The target is the ribosomal silencing factor RsfS from Gammaproteobacteria.

Target sequence: MNAQPVLDAEALRDLAVSVLDDAKGEDIQVIDLRDRSSFADFMIVASGNSTRQVKAMADRLVQRAKAAGVQPLGVEGEREAEWVLVDLVDVVVHLMLPQTRAFYNIEKLWSAPPASQSAQI

Starting nanobody, numbered sequentially along its chain: ELQLVESGGGLVQAGGSLTVSCAASGFTFSGTILHWSRQAPGKERELVATISTYGNTVYADTVKGRFTISRDNAKNTLYLQMNSLKPEDTAMYYCARPKRPFSIELYWGQGTQVTVSG

Here is the predicted structure of the unmutated complex.
């Protein structure tokens, strides 16, 4: 029986990056959401070069998260696998074909202006 | 009860401008990313624009420089200002929100028709 402690958000982020890197994920980007969202601490965006690779990356991430005691809140987009979301609650992971990633540009969407508007001046 | 109600569609001449609106209720509007999508007759639905909770925006290449998405959190209303309209912009326009905070699956409104003649 394996009673693992709950991973904190930073440890879960690092696990996810490691899994994606091992699966040959490309252009792995981490976005800190802690000053921008109450629903997750980190967003990870990574590319796979085919729908098969995107699906394999997602499957492996889900498997490794579950083995570490983290039940995904949801997995979306698996059937077509041009864009798969793996929602690990504290960490949300977007896995995309490169052309799909460029089209939707979700990194820009989550690029916050500075968290403090007064700090900009 | 979640509602997304689009309005402001109509007939407009090529080169003209139009603003469509989406009145939202039944959820925390200011905490939600919002989208405009469109579907032309016989075509797949396509994403047009997205606005984050901070006001960051992303646009489809086909509308960049011509369309502006905005939100008014005090009025729970999403807007799409469409300038330099082309016949190819003719479509049913839908506002949408994610089913959950990071979902790629969406809830949709009923749509508002925009028809660009000429």

All structures and binding changes here are computed predictions, with no measurement to confirm them.

## Trial 1: Phe102 and Ser103

With valine in place of Phe102 and arginine in place of Ser103 in the binder's CDR3, predicted affinity is much lower. Phe102 nestles among target Leu33, Phe39, Ala40, Met43, Val92 and Trp110, while Ser103 hydrogen-bonds to target Glu76. The variant has no reliable bound structure, perhaps because valine underfills that hydrophobic pocket or arginine crowds the serine's site. The starting nanobody remains the working design.

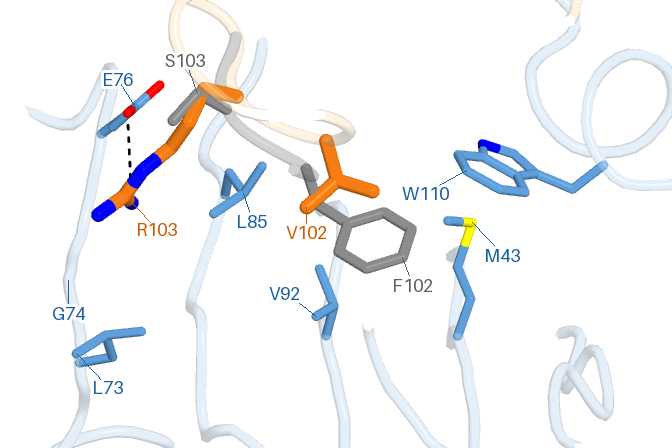
Valine in place of Phe102 and arginine in place of Ser103, with old side chains gray, new ones orange and target residues, including Met43, Glu76 and Trp110, blue. Only one of the repeated predictions is pictured each time, with dashes for its possible hydrogen bonds; the text follows the consensus of the predictions, so the two can differ.

## Trial 2: Gly31 and Ser103

Methionine in place of Gly31 in CDR1 and histidine in place of Ser103 are together predicted to be harmful. Met31 only grazes target Ser38 and Phe39. His103 hydrogen-bonds to target Glu76 and Asp87 and touches Leu85, but binder Arg100 loses its salt bridge to Glu76. The added contacts may not repay that disturbance, and the pair is dropped.

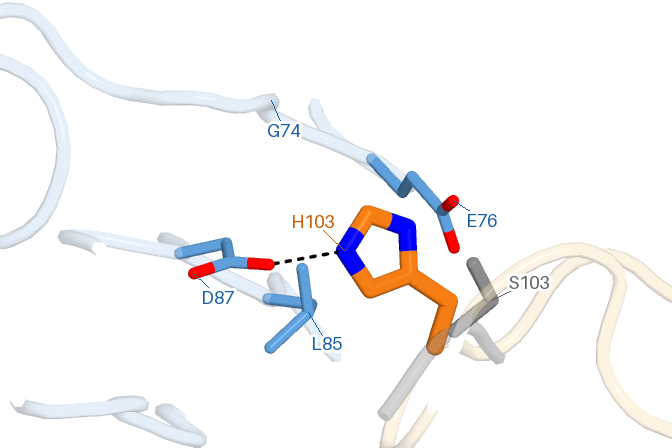
Histidine in place of Ser103, beside target Glu76, Leu85 and Asp87.

## Trial 3: Asn56 and Ile104

Aspartate in place of Asn56 in CDR2, with glutamate in place of Ile104 in CDR3, decreases predicted affinity sharply. Asn56 hydrogen-bonds to the target backbone at Leu109 and Ser111, and Ile104 rests against target Glu76 and Trp83. The variant cannot be placed with confidence. Plausibly, aspartate cannot replace the amide as a hydrogen-bond donor, or Glu76 repels the new glutamate.

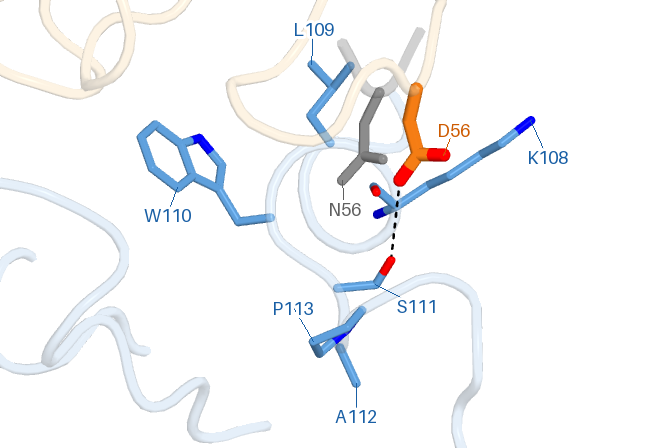
Aspartate in place of Asn56, beside target Lys108, Leu109 and Ser111.

## Trial 4: Phe102 and Ser103

Leucine in place of Phe102, paired with arginine in place of Ser103, is predicted to be very harmful. No dependable complex emerges. Leucine is closer in size than valine to the ring that fills the target pocket, but because arginine accompanies both, the cost of losing the ring cannot be separated out.

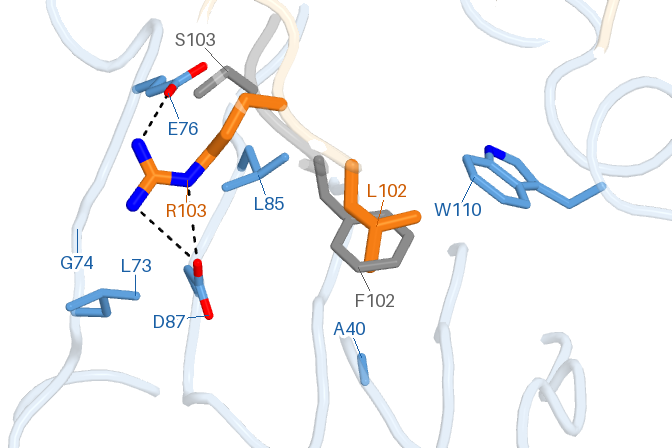
Leucine in place of Phe102 and arginine in place of Ser103, near target Ala40, Glu76 and Trp110.

## Trial 5: Pro101 and Ile104

When CDR3 carries glutamine in place of Pro101 and valine in place of Ile104, predicted affinity is far lower. Pro101 lies against target Phe39 and may also stiffen the loop next to binder Phe102, while valine shortens the side chain facing target Trp83. Either could matter, but the variant's contacts are too uncertain to tell.

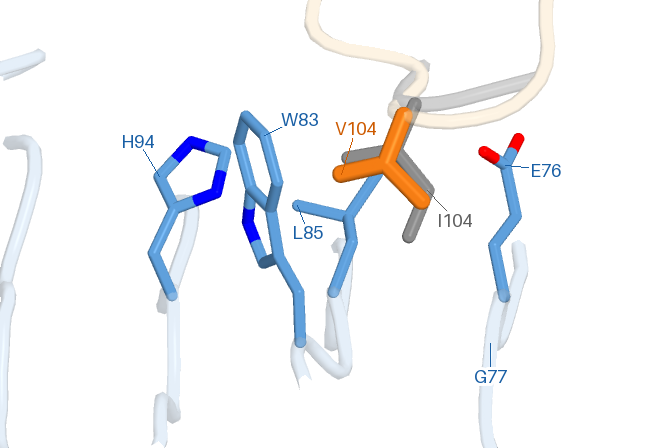
Valine in place of Ile104, near target Glu76, Trp83 and Leu85.

## Trial 6: Tyr54 and Ser103

Glutamine in place of Tyr54 in CDR2 and lysine in place of Ser103 greatly decrease predicted affinity. Tyr54 contacts target Arg36 and Pro113 and hydrogen-bonds to the Arg36 backbone. The variant finds no convincing position. Loss of the ring may contribute, as may lysine's length, even though its charge complements target Glu76.

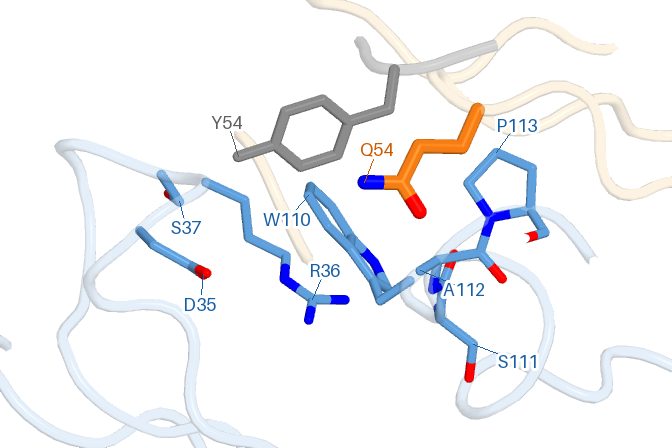
Glutamine in place of Tyr54, near target Arg36, Trp110 and Pro113.

## Trial 7: Arg100 and Ile104

Tryptophan in place of Arg100 and glutamate in place of Ile104, both in CDR3, are predicted to be strongly harmful. Arg100 forms salt bridges with target Glu76 and Asp87. The new contacts are unresolved, but removing a positive charge and adding a negative one probably suits this acidic patch poorly.

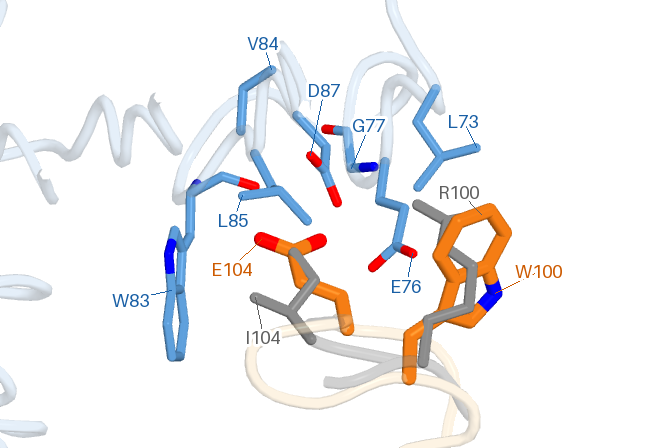
Tryptophan in place of Arg100 and glutamate in place of Ile104, overlaid on the earlier design's pose near target Glu76, Trp83 and Asp87.

## Trial 8: Val58 and Ile104

With isoleucine in place of Val58 in CDR2 and phenylalanine in place of Ile104, predicted affinity decreases steeply. Ile58 keeps valine's contacts with target Lys108 and Leu109 but loses Asn105. Phe104 still meets target Trp83 and keeps its backbone hydrogen bond to Glu76, but no longer packs against that glutamate. Both mutations stay hydrophobic, which suggests that shape matters.

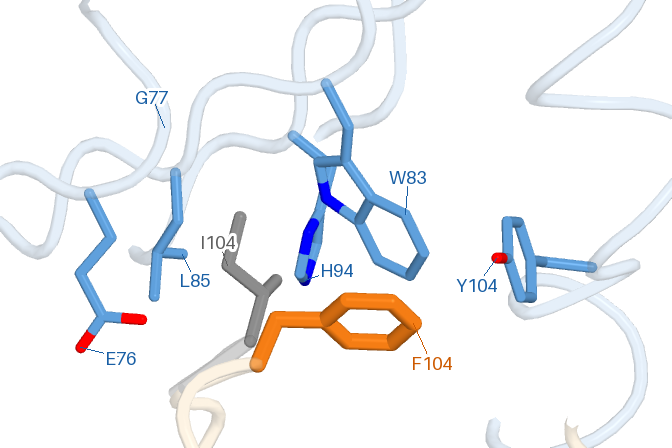
Phenylalanine in place of Ile104, near target Glu76, Trp83 and His94.

## Trial 9: Ser52 and Phe102

Lysine in place of Ser52 in CDR2, together with valine in place of Phe102, gives much lower predicted affinity. Ser52 sits against target Leu109, where a long charged side chain may not fit, and valine again offers the hydrophobic pocket less surface. Without a trustworthy bound structure, both explanations are tentative.

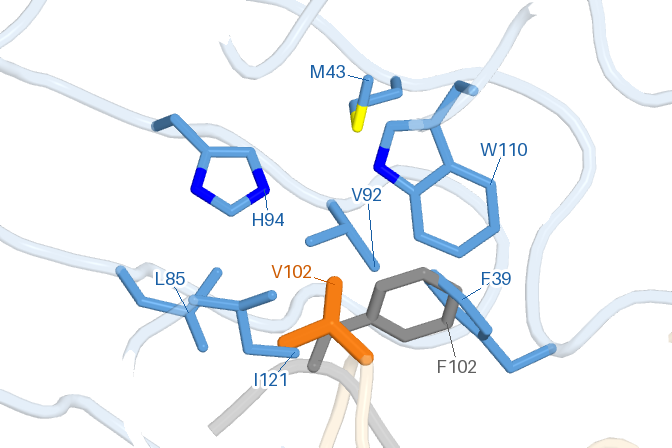
Valine in place of Phe102, near target Phe39, Met43, Val92 and Trp110.

## Trial 10: Ile33 and Ser52

Glutamine in place of Ile33 in CDR1 and tyrosine in place of Ser52 are predicted to be very harmful. The original residues touch target Trp110 and Leu109 respectively, and the variant's placement is uncertain. Tyrosine, like lysine, may need more room than the serine's site offers. The working design is still the starting nanobody.

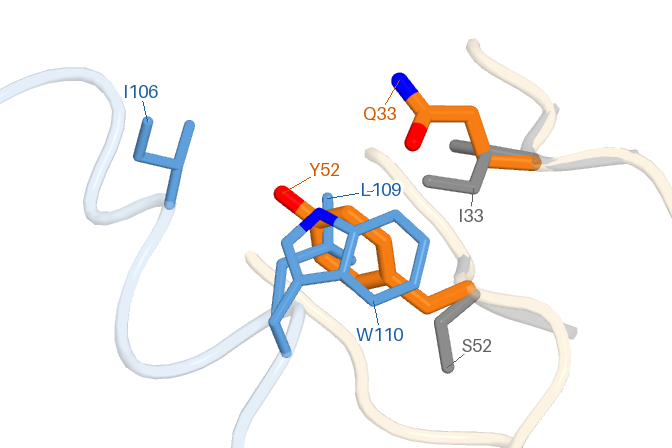
Tyrosine in place of Ser52 and glutamine in place of Ile33, overlaid on the earlier design's pose near target Leu109 and Trp110.

## Trial 11: Ile33 and Thr53

With asparagine in place of Ile33 and isoleucine in place of Thr53 in CDR2, predicted affinity is higher. Asn33 touches target Trp110 more lightly than Ile33 does, and Ile53 brushes the same ring, whereas Thr53 has no steady contact. Nearby, binder Tyr54 gains packing against Trp110, and Ser52 gains a hydrogen bond to the target Leu109 backbone. The benefit may come from CDR2 settling more closely, though neither mutation can be credited alone. Both enter the working design.

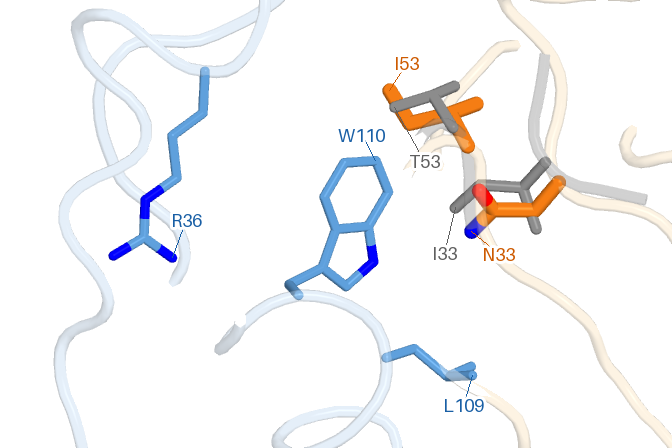
Asparagine in place of Ile33 and isoleucine in place of Thr53, near target Arg36, Leu109 and Trp110.

## Trial 12: Val58 and Glu105

Tyrosine in place of Val58 and tyrosine in place of Glu105 in CDR3 decrease predicted affinity greatly. Tyr58 hydrogen-bonds to the target Phe103 backbone but gives up packing against Lys108 and Leu109. Tyr105 removes a like charge near target Glu76, yet trades its backbone hydrogen bond with that residue for a bond to the Gly77 backbone. The losses seem to outweigh the gains, and neither mutation is kept.

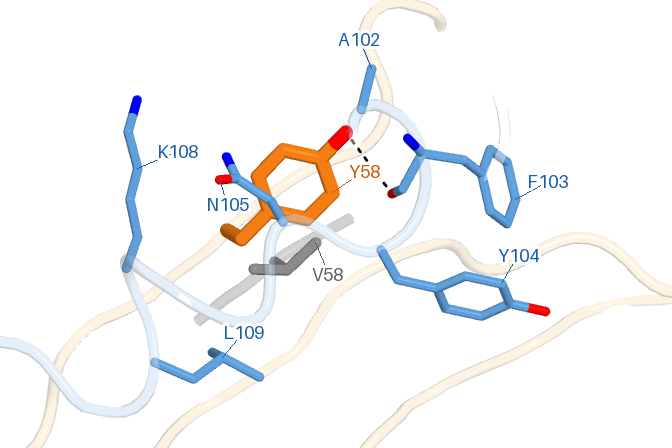
Tyrosine in place of Val58, near target Phe103, Asn105, Lys108 and Leu109.

## Trial 13: Tyr54 and Pro101

Threonine in place of Tyr54 and glycine in place of Pro101 are predicted to be strongly harmful. Thr54 bonds to the target backbone at Leu109 and Ser111, but lacks tyrosine's bond to Arg36 and its contact with Trp110. Gly101 loses target Phe39 and only skims Trp110. Despite some gains elsewhere, lost ring packing and a looser CDR3 could explain the result.

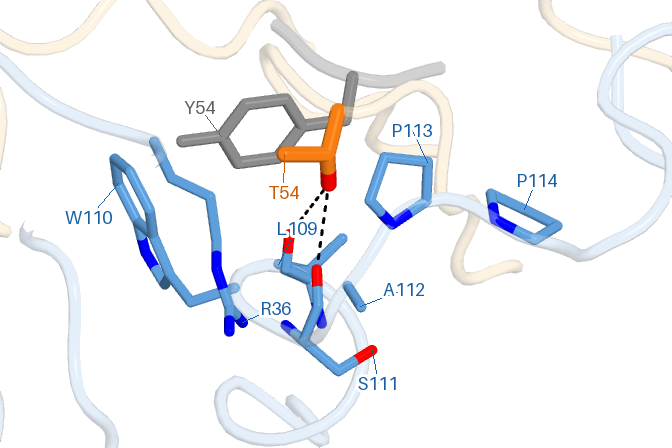
Threonine in place of Tyr54, near target Arg36, Leu109, Ser111 and Pro113.

## Trial 14: Asn33 and Glu105

With isoleucine in place of Asn33 and arginine in place of Glu105, predicted affinity is lower. Ile33 restores packing against target Trp110. Arg105 keeps the backbone hydrogen bond to target Glu76 and removes the like charge, but forms no salt bridge. These apparently favorable changes explain little, although binder Asn56 does lose its bond to the target Leu109 backbone.

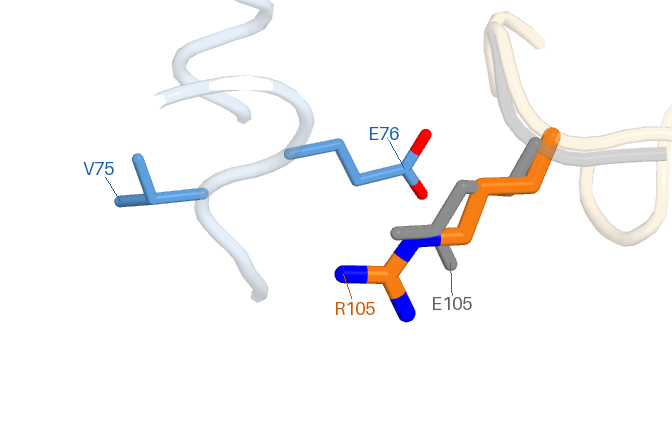
Arginine in place of Glu105, beside target Val75 and Glu76.

## Trial 15: Asn33 and Val58

Glutamine in place of Asn33 and aspartate in place of Val58 leave predicted affinity far lower. Gln33 makes only glancing contact with target Leu109 and Trp110. Asp58 hydrogen-bonds to target Asn105 but loses valine's packing there and against Lys108 and Leu109. As with tyrosine, a polar bond appears to be a poor exchange for that fit. The working design is unchanged.

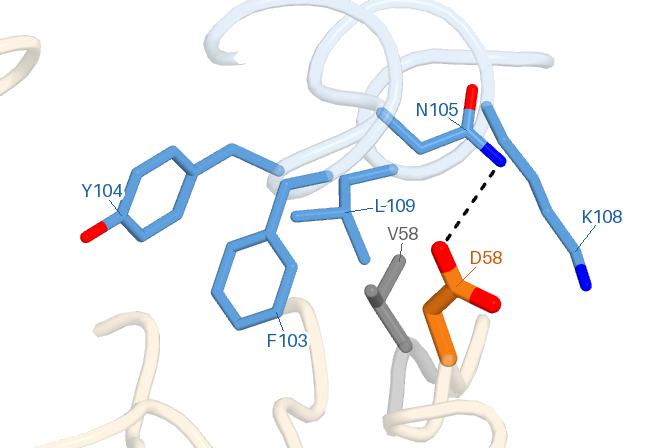
Aspartate in place of Val58, near target Asn105, Lys108 and Leu109.

## Trial 16: Gly31 and Thr32

Aspartate in place of Gly31 and tyrosine in place of Thr32, both in CDR1, increase predicted affinity. Asp31 rests against target Phe39, which glycine scarcely reaches, while position 32 has no steady target contact before or after. Binder Asn33 now packs against target Trp110, Tyr54 reaches target Pro113, and Asn56 bonds to the target Ser111 backbone. The pair may help seat both CDR1 and CDR2, and both mutations join the working design.

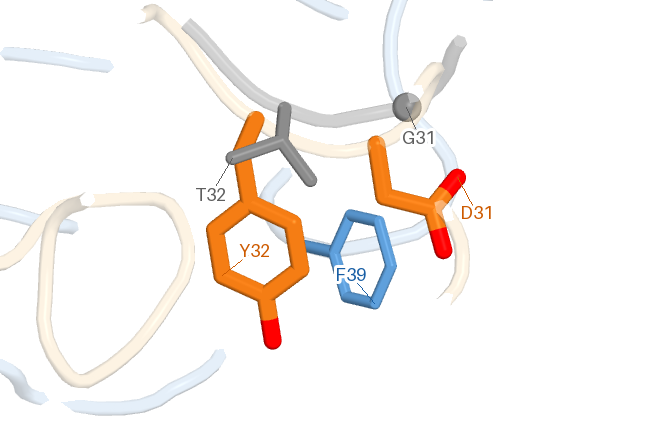
Aspartate in place of Gly31 and tyrosine in place of Thr32, shown with target Phe39.

## Trial 17: Ile53 and Ile104

Phenylalanine in place of Ile53 and valine in place of Ile104 are predicted to be very harmful. Each keeps its target partners, Trp110 for the first and Glu76 and Trp83 for the second. However, binder Tyr54 and Asn56 lose their hydrogen bonds to the target backbone at Arg36 and Leu109 respectively. The larger ring may displace CDR2, though valine may also contribute.

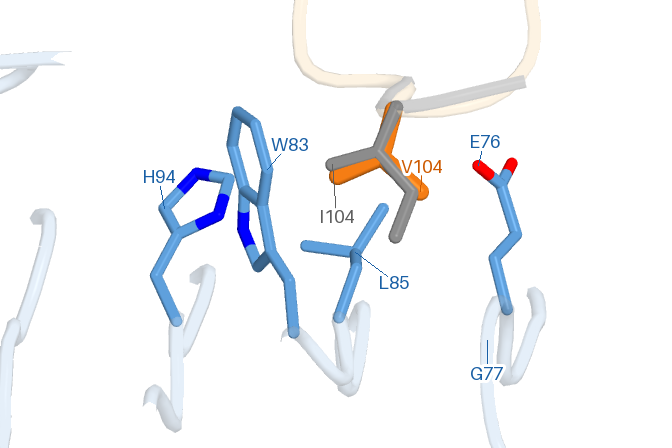
Valine in place of Ile104, near target Glu76, Trp83 and Leu85.

## Trial 18: Asp31 and Asn33

With serine in place of Asp31 and isoleucine in place of Asn33, predicted affinity decreases sharply. Ser31 still meets target Phe39, and Ile33 adds target Leu109 to the existing Trp110 contact. The contacts do not explain the loss, and the pair is set aside.

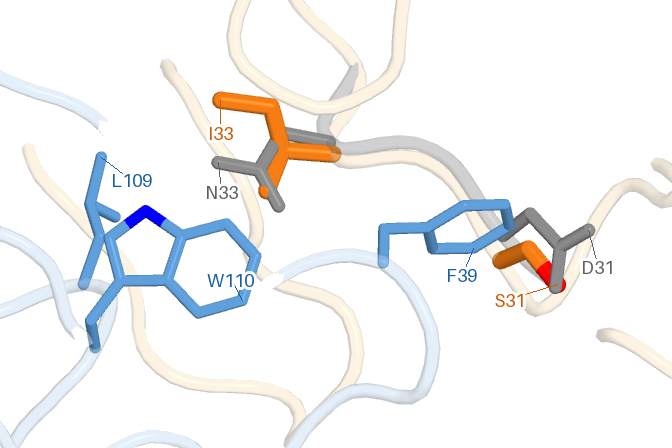
Isoleucine in place of Asn33 and serine in place of Asp31, near target Phe39, Leu109 and Trp110.

## Trial 19: Arg100 and Ile104

Glutamine in place of Arg100 and valine in place of Ile104 lower predicted affinity. In the working design, Arg100 lies against target Leu73 and forms a salt bridge with Asp87, whereas Gln100 holds no lasting contact. Val104 keeps target Trp83 and the backbone bond to Glu76 but loses packing against that glutamate. Lost charge pairing and a looser fit are both plausible causes.

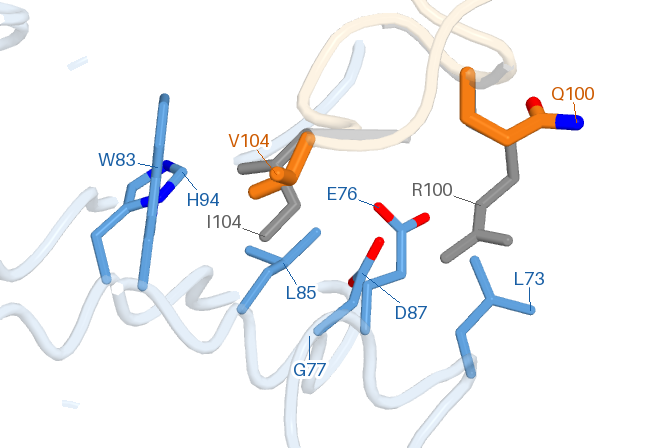
Valine in place of Ile104 and glutamine in place of Arg100, near target Leu73, Glu76, Trp83 and Asp87.

## What the predictions favor

The best design is the working design from trial 16, whose predicted affinity is much higher than the starting nanobody's. It carries aspartate in place of Gly31, tyrosine in place of Thr32, asparagine in place of Ile33 and isoleucine in place of Thr53, and its interface is modelled with confidence.

Final sequence: ELQLVESGGGLVQAGGSLTVSCAASGFTFSDYNLHWSRQAPGKERELVATISIYGNTVYADTVKGRFTISRDNAKNTLYLQMNSLKPEDTAMYYCARPKRPFSIELYWGQGTQVTVSG

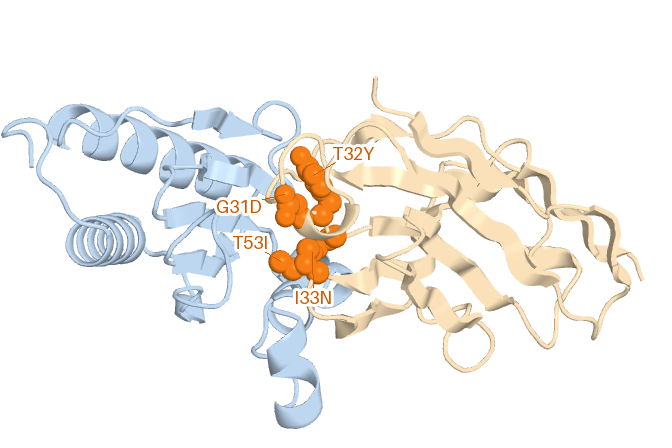
The whole final complex, with the target pale blue, the binder pale orange and side chains that differ from the start as orange spheres.

Every trial pairs two mutations, so preferences at single positions are inferences. In CDR3, the predictions favor an aromatic Phe102 in the target's hydrophobic pocket, with a rigid Pro101 against target Phe39. The acidic patch beside it suits a positive Arg100 at target Asp87 and a small, polar Ser103 at target Glu76. The backbones of binder residues 104 and 105 also bond to Glu76, with isoleucine the preferred fit at 104 against target Trp83.

The target's Lys108 to Ser111 stretch favors compact binder residues: a small Ser52 and an amide Asn56 bonding to its backbone, and a nonpolar Val58 packing alongside. Binder Asn33, hydrophobic Ile53 and aromatic Tyr54 gather around target Trp110, while Asp31 meets target Phe39.

The predictions argue against shrinking the binder's rings at 54 and 102, enlarging the serines at 52 and 103, removing the charge at 100, or replacing Asn33, Val58 or Ile104, even with similar residues. Neither variant that removes the like charge at Glu105 has higher predicted affinity. They favor keeping CDR3 intact and refining CDR1 and CDR2 around target Phe39 and Trp110.